# Tuning a minibinder against a DUF4440 domain protein

The target, a DUF4440 domain-containing protein from an unclassified Phenylobacterium: MRMIAELALAAALTSAAPSSDTGASAASRLAAAYAEGLKSASLDTLNSAFAPDGSFFSRDENGRLRRQSFSAALPTWVDGPDPTVRFDVQRIENPTDQLASVTGRLRMATRCYQDQLLLMRLASGWRIVAKTTEQIPCTEALPPRD

The starting design, a helical minibinder of 86 residues: GPDVEKMTPAELREELRRKLRRLLRKNGADPDDPDIAQTVEQGVAGALQDLLQEARESGKGVTRPLVARFLRIIARMAKSIAKAHQ

In silico complex, binder last:
């Protein structure tokens, strides 16, 4: 009887194969691409990690929410290489096989940030679809001791 | 061209917007498309905020080299936005 095999085959007709990455491994890889893109001032590297229609959220000068698509925001982040860039991952969460998040601290030459990144497994692969950020003193951005 | 060091923030905003819209057309994107128009305003606002923050932190105010650098950022932004909406 071939009915069971045909049902299993029909269930396997979904989209192109997703990345073999778990959400946790994708989170590590995308965080590294984020840091490397800033370090080398590579818009191509950043575009490989961020969804262009995703959102960068920040606060304006009056403390109100500002939203930019990554297509508009990423070009403002790359204005020359910064070899001092480090991104120290504080936490990775992977609540489902489609969703992940990264909490981490970005250190740059003169500015430091507390970041939260939301990741989704899209048809194009795992991507950062949202970022929230707060500028923090660089003394707070020191990595924890091992 | 215009004396950018004497421009008000509102005049700088208009100059950045005008340049971004022109470059979007050059890259084959319609800056009057509602989705693109929203992205343009968000991008111009963000770029202006960054420009003015750097001018304040440097202590030199708005200088010709600073504005020239942000016009290059606007050019990259035009290409990025156009590609995202192709």
């Amino acid at each position: 009887m071939r009915m069971i095999a045909e049902l299993a085959l029909a269930a396997a007709l979904t989209s192109a194969a997703p990345s073999s990455d778990t959400g946790a491994s994708a989170a590590s890889r995308l965080a590294a691409a984020y840091a490397e893109g800033l370090k080398s001032a590579s818009l191509d590297t950043l575009n490989s990690a961020f969804a262009p229609d995703g959102s960068f959220f920040s606060r304006d000068e009056n403390g109100r929410l500002r939203r930019q698509s990554f297509s508009a925001a990423l070009p403002t982040w790359v204005d020359g290489p910064d070899p001092t860039v480090r991104f120290d991952v504080q936490r990775i969460e992977n609540p489902t096989d489609q969703l992940a998040s990264v909490t981490g601290r970005l250190r740059m030459a003169t500015r430091c940030y507390q970041d939260q990144l939301l990741l989704m497994r899209l048809a194009s692969g795992w991507r950062i679809v949202a970022k929230t950020t707060e500028q923090i003193p660089c003394t707070e951005a020191l990595p924890p001791r091992d | 061209g215009p004396d950018v060091e004497k421009m008000t923030p509102a005049e700088l905003r208009e100059e950045l917007r005008r340049k971004l819209r022109r470059l979007l057309r050059k890259n084959g994107a319609d800056p009057d498309d509602p989705d693109i128009a929203q992205t343009v305003e968000q991008g111009v606002a963000g770029a202006l905020q960054d420009l003015l923050q750097e001018a304040r932190e440097s202590g030199k105010g708005v200088t010709r080299p600073l504005v020239a650098r942000f016009l290059r950022i606007i050019a990259r932004m035009a290409k990025s936005i156009a590609k995202a909406h192709q």

The site on the target has two main parts. A strand region carries Asp60, Arg66, Arg67, Gln68 and Ser69, with Glu61 and Arg111 in nearby loops. A helical patch of Ser71, Ala72, Pro75 and Thr76 is bordered by the loop residues Pro52, Val78 and Asp79. Broadly, the binder's second helix faces the strands and its third lies along the helical patch.

All structures and outcomes here are computed predictions, and no binding has been measured. Each trial makes replacements in the baseline, the best design so far, and is compared with it.

## 1. Q42Y

The binder's Gln42, in helix 2, lies against the target's Arg67 and Gln68 and hydrogen-bonds to Arg67. What happens with tyrosine here?

Result: The replacement is predicted to weaken binding, and the baseline stays. The variant cannot be placed reliably on the target. A rigid ring may be too bulky for the space beside the strand.

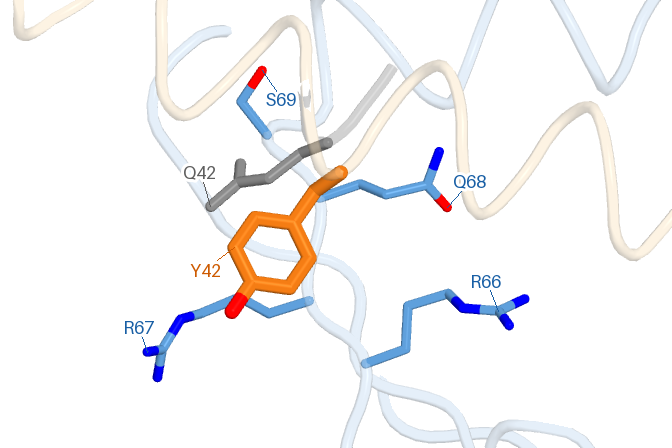
Q42Y near the target's Arg66, Arg67, Gln68 and Ser69, with the old side chain gray, the new one orange and target residues blue. Dashes in these pictures mark polar contacts in a single prediction; the text counts only contacts that most of the models share.

## 2. R69H and I81Q

In helix 3, the binder's Arg69 forms a salt bridge with the target's Asp79, while Ile81 rests on the target's Ser71 and Ala72. How do histidine and glutamine compare?

Result: The pair is a large predicted loss, with no dependable pose, and is dropped. Histidine is shorter than arginine and mostly uncharged, and glutamine makes a hydrophobic contact polar. Either could be responsible.

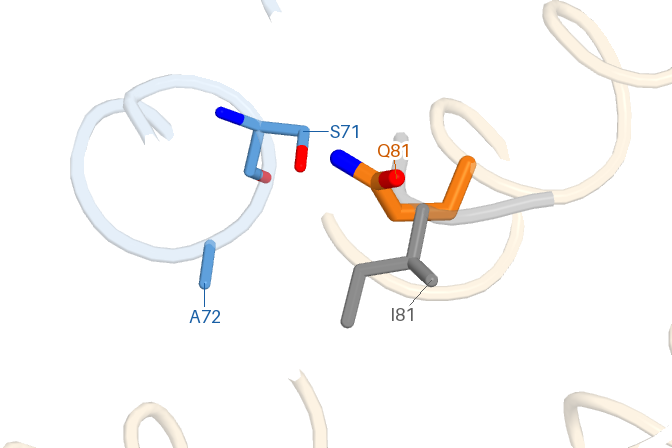
I81Q, laid onto the baseline pose, beside the target's Ser71 and Ala72.

## 3. T39V and R76M

The binder's Thr39, in helix 2, grazes the target's Ser69, Ser71 and Ala72. Its Arg76, in helix 3, hydrogen-bonds to the backbone of the target's Pro75 and Val78. What if both become nonpolar?

Result: This variant is predicted to bind much more weakly, and its placement is uncertain, so neither replacement is kept. Methionine cannot donate arginine's hydrogen bonds, which makes it a suspect, but this trial cannot separate the two changes.

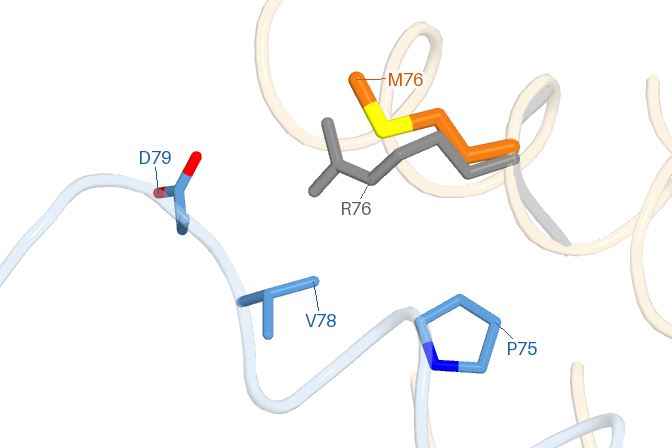
R76M, overlaid on the baseline pose, with the target's Pro75, Val78 and Asp79.

## 4. I73M

The binder's Ile73, in helix 3, sits against the target's Thr76. Does methionine do the same job?

Result: I73M is predicted to be deleterious and is set aside. No clear binding arrangement emerges. Both residues are hydrophobic, so shape probably matters, with compact, branched isoleucine fitting better than a long, flexible chain.

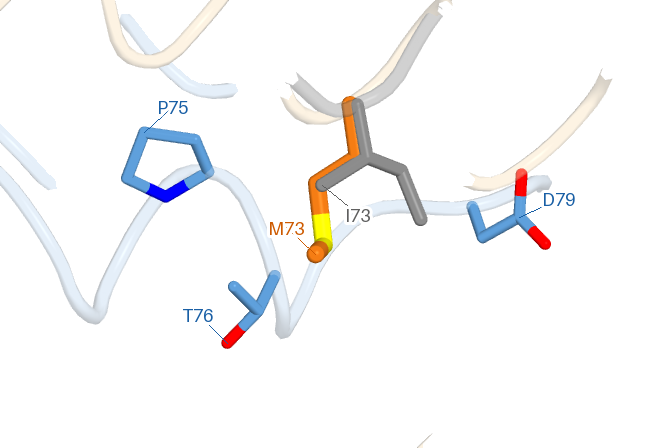
I73M, placed on the baseline pose, near the target's Pro75, Thr76 and Asp79.

## 5. R69N and S80M

The binder's Arg69 pairs with the target's Asp79, and Ser80, further along helix 3, touches the target's Ser71. What do asparagine and methionine bring?

Result: Together they are predicted to weaken binding greatly. The pose is unresolved and the baseline stands. Asparagine cannot form the salt bridge, and methionine may crowd the space that serine occupied, though neither effect is isolated.

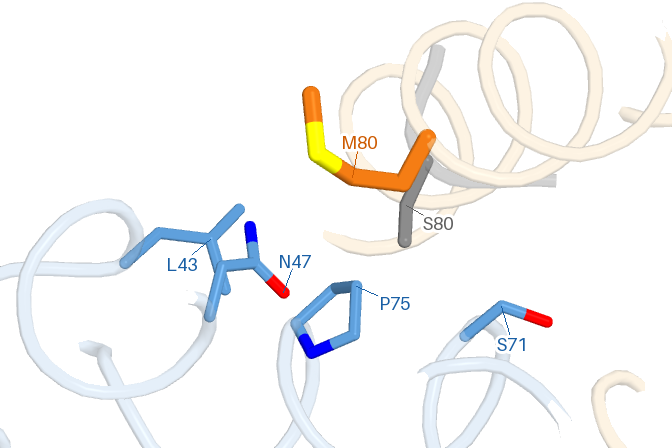
S80M, superposed on the baseline pose, among the target's Leu43, Asn47, Ser71 and Pro75.

## 6. M77Q

The binder's Met77, in helix 3, nestles against the target's Ala72 and Pro75. How does glutamine, similar in length but polar, fare?

Result: The variant is predicted to bind worse and is not kept. The binder adopts a different pose, in which Gln77 hydrogen-bonds to the backbone of the target's Ala72 and leans on its Thr76. The new bond apparently does not repay the loss of hydrophobic packing.

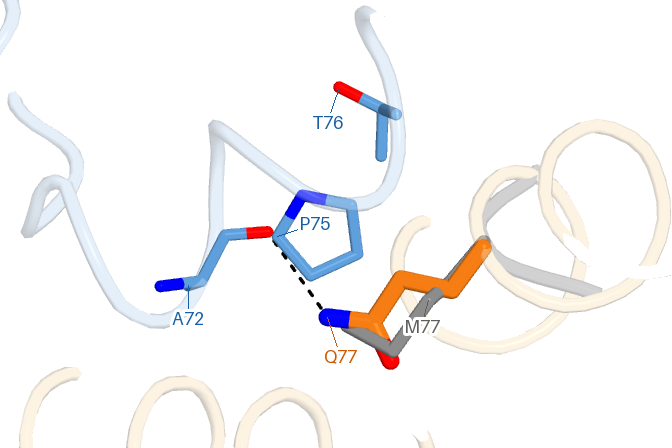
M77Q with the target's Ala72, Pro75 and Thr76, the old binder laid onto the new pose.

## 7. M77A

Alanine is nonpolar, small and comfortable in a helix. What follows when it replaces the binder's Met77 over the target's Ala72 and Pro75?

Result: The predicted loss is large, and Met77 stays. The variant finds no convincing position on the target. A methyl group probably cannot fill the space, suggesting that this contact needs reach as well as nonpolar character.

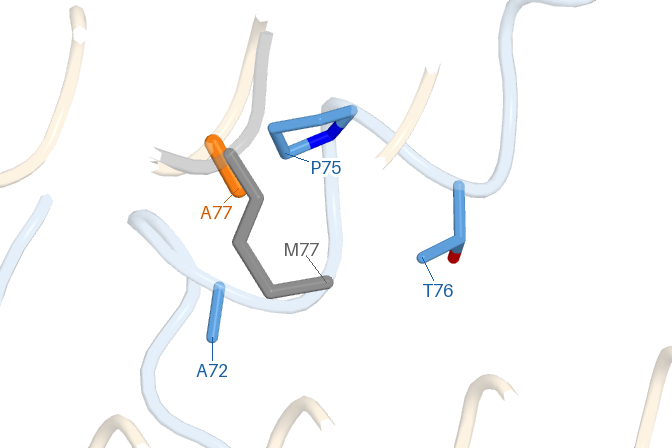
M77A, set on the baseline pose, facing the target's Ala72, Pro75 and Thr76.

## 8. A45Y

The binder's Ala45, in helix 2, only brushes the target's Arg66. What does a tyrosine do in its place?

Result: A45Y is predicted to weaken binding and is discarded. The pose changes, and Tyr45 makes no consistent contact with the target. The ring may not fit the original arrangement, so a light contact need not mean spare room.

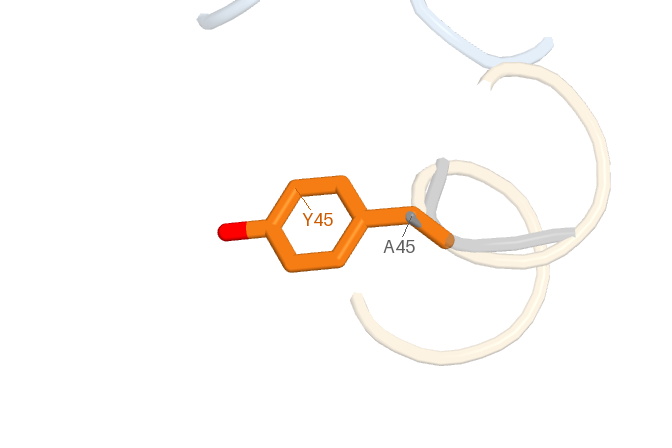
A45Y, with the old binder laid onto the new pose and no target residue near enough to draw.

## 9. Q53H

The binder's Gln53, in helix 2, makes glancing contact with the target's Arg111. What is the effect of histidine?

Result: Q53H is predicted to be beneficial and joins the baseline. His53 still only skims Arg111, but a salt bridge appears between the binder's Asp50 and the target's Arg66. The benefit may be indirect, since histidine's own contacts do not explain it.

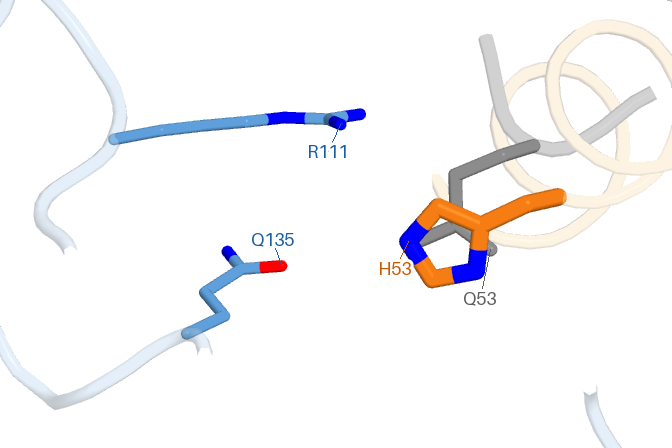
Q53H beside the target's Arg111 and Gln135.

## 10. R76N

In the new baseline, the binder's Arg76 hydrogen-bonds to the backbone of the target's Pro75 and forms a salt bridge with its Asp79. How does asparagine, also a hydrogen-bond donor, compare?

Result: The variant is predicted to bind far worse, with no trustworthy pose, and Arg76 remains. Asparagine is short and neutral. Like methionine in trial 3, it lacks the charged tip that seems to suit this combination of backbone carbonyl and carboxylate.

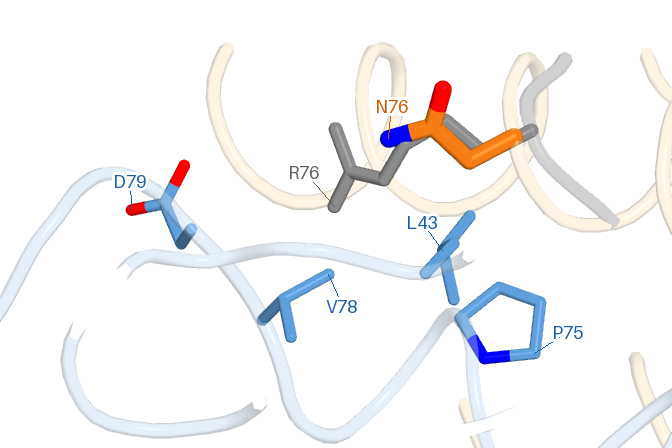
R76N near the target's Leu43, Pro75, Val78 and Asp79.

## 11. M77D

The binder's Met77 still covers the target's Ala72 and Pro75. What does aspartate do there?

Result: M77D is predicted to be strongly deleterious and is rejected. The docking is uncertain. Burying a short, charged side chain against nonpolar residues would strip away its water without supplying a partner.

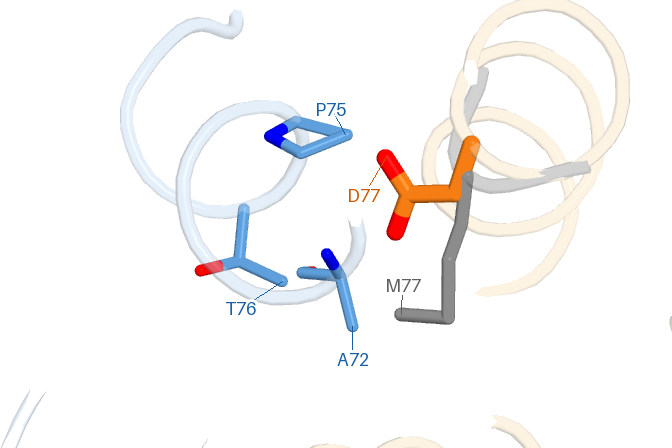
M77D, laid onto the baseline pose, with the target's Ala72, Pro75 and Thr76.

## 12. Q49D

The binder's Gln49, in helix 2, contacts the target's Asp60 and Arg66 and hydrogen-bonds to the latter. With an acid and a base both nearby, how does aspartate fare?

Result: The variant is predicted to bind more tightly and becomes the baseline. Asp49 forms a salt bridge with Arg66, and the binder's Arg76 gains contact with the target's Val78. The charge pair is the likely reason. Compare trial 11, where the same side chain had no such partner.

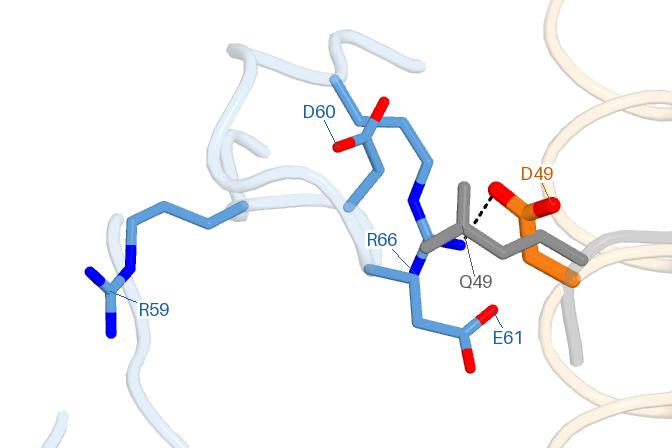
Q49D among the target's Arg59, Asp60, Glu61 and Arg66.

## 13. D49Q and M77I

The binder's Asp49 now pairs with the target's Arg66, and Met77 lies on the target's Ala72 and Pro75. What happens with glutamine back at 49 and isoleucine at 77?

Result: A large loss is predicted, the pose is ill defined, and the baseline holds. Giving up the salt bridge presumably contributes. But this variant is simply the trial 9 design plus M77I, and that design docked clearly, so isoleucine probably fits poorly despite being hydrophobic.

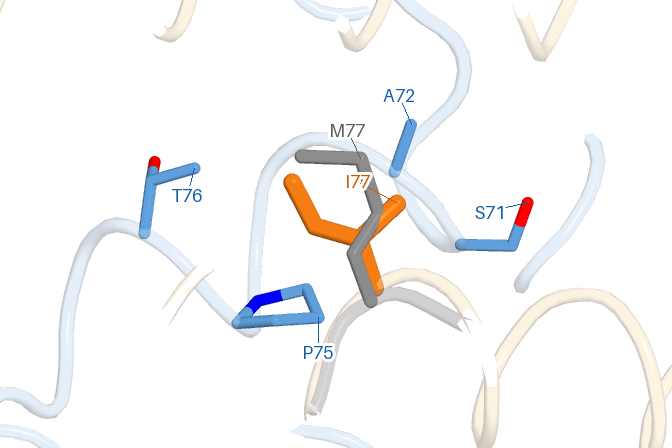
M77I, overlaid on the baseline pose, by the target's Ser71, Ala72, Pro75 and Thr76.

## 14. R69K

The binder's Arg69 lies against the target's Asp79 and pairs with its charge. Does lysine behave differently?

Result: R69K is predicted to be about neutral, so the baseline keeps arginine. Lys69 preserves the salt bridge, though the binder's Arg76 loses its contact with the target's Val78. Since histidine and asparagine here both came in losing pairs, a long, positive side chain seems to be what counts.

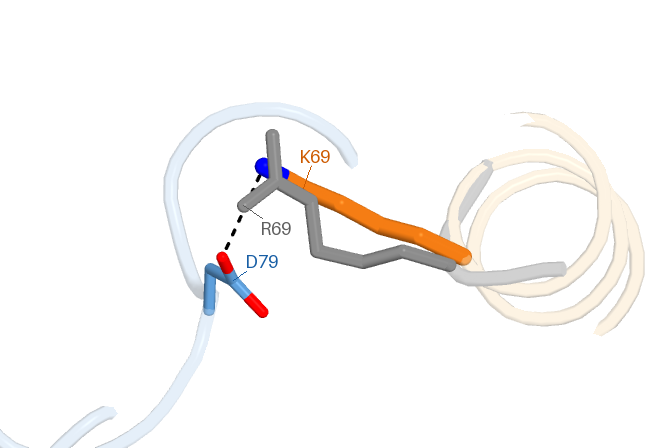
R69K beside the target's Asp79.

## 15. E15Y and T39V

The binder's Glu15, in helix 1, has no persistent target contact, and Thr39 lightly touches the target's Ser69, Ser71 and Ala72. What do tyrosine and valine change?

Result: The pair is predicted to strengthen binding, and both enter the baseline. Val39 settles against the target's Ser69, and the binder's His53 gains a hydrogen bond to the target's Arg111. Tyr15 makes no lasting contact. Swapping threonine's hydroxyl for a methyl may improve packing, but an indirect effect of Tyr15 cannot be excluded. The outcome also points to R76M as the likelier problem in trial 3.

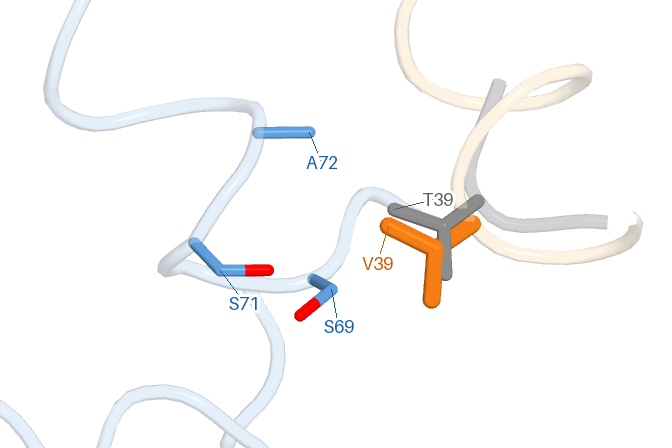
T39V with the target's Ser69, Ser71 and Ala72.

## 16. Q42N

The binder's Gln42 rests along the target's Arg67 and Gln68. What does shortening it to asparagine do?

Result: Predicted binding is essentially unchanged, and Gln42 stays. Asn42 only grazes those two residues, and the hydrogen bond from the binder's His53 to the target's Arg111 disappears. This position seems to accept a smaller amide more readily than the ring of trial 1.

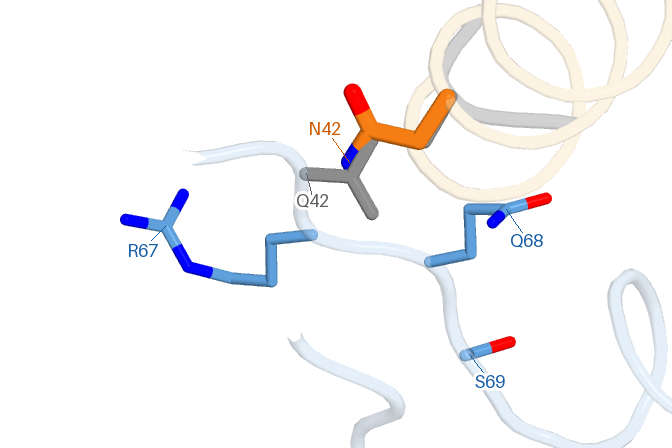
Q42N alongside the target's Arg67, Gln68 and Ser69.

## What the target wants

The best design is the baseline from trial 15: GPDVEKMTPAELREYLRRKLRRLLRKNGADPDDPDIAQVVEQGVAGALDDLLHEARESGKGVTRPLVARFLRIIARMAKSIAKAHQ

It carries E15Y, T39V, Q49D and Q53H, and is predicted to bind far better than the start, with a confidently modelled interface.

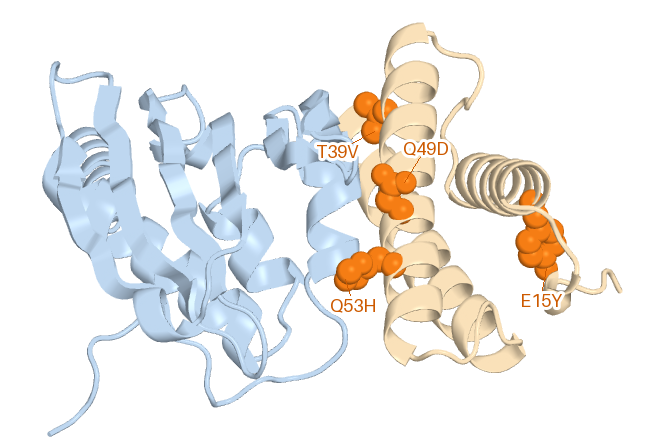
The final complex, with the target pale blue, the binder pale orange and side chains that differ from the start as orange spheres.

On binder helix 3, the predictions favor keeping the starting residues. Met77 covers the target's Ala72 and Pro75, and every alternative tried fares worse. Ile73 suits the target's Thr76 better than methionine does. Arg76 bonds to the backbone of the target's Pro75 and Val78, and position 69 takes arginine or lysine opposite the target's Asp79. The binder's Ser80, Ile81 and Ala84 complete this face, against the target's Ser71, Ala72, Pro75 and Pro52, although none is tested alone.

Helix 2 has more room for improvement. The predictions favor aspartate at 49 facing the target's Arg66, histidine at 53 near its Arg111, and an amide at 42 along its Arg67 and Gln68. Valine at 39 fits against the target's Ser69, with its gain seen only alongside Tyr15. The binder's Arg56, never varied, adds a salt bridge to the target's Glu61.

The predictions argue against tyrosine at binder positions 42 and 45, against removing the positive charge at 69 or 76, and against small, polar or branched replacements for Met77.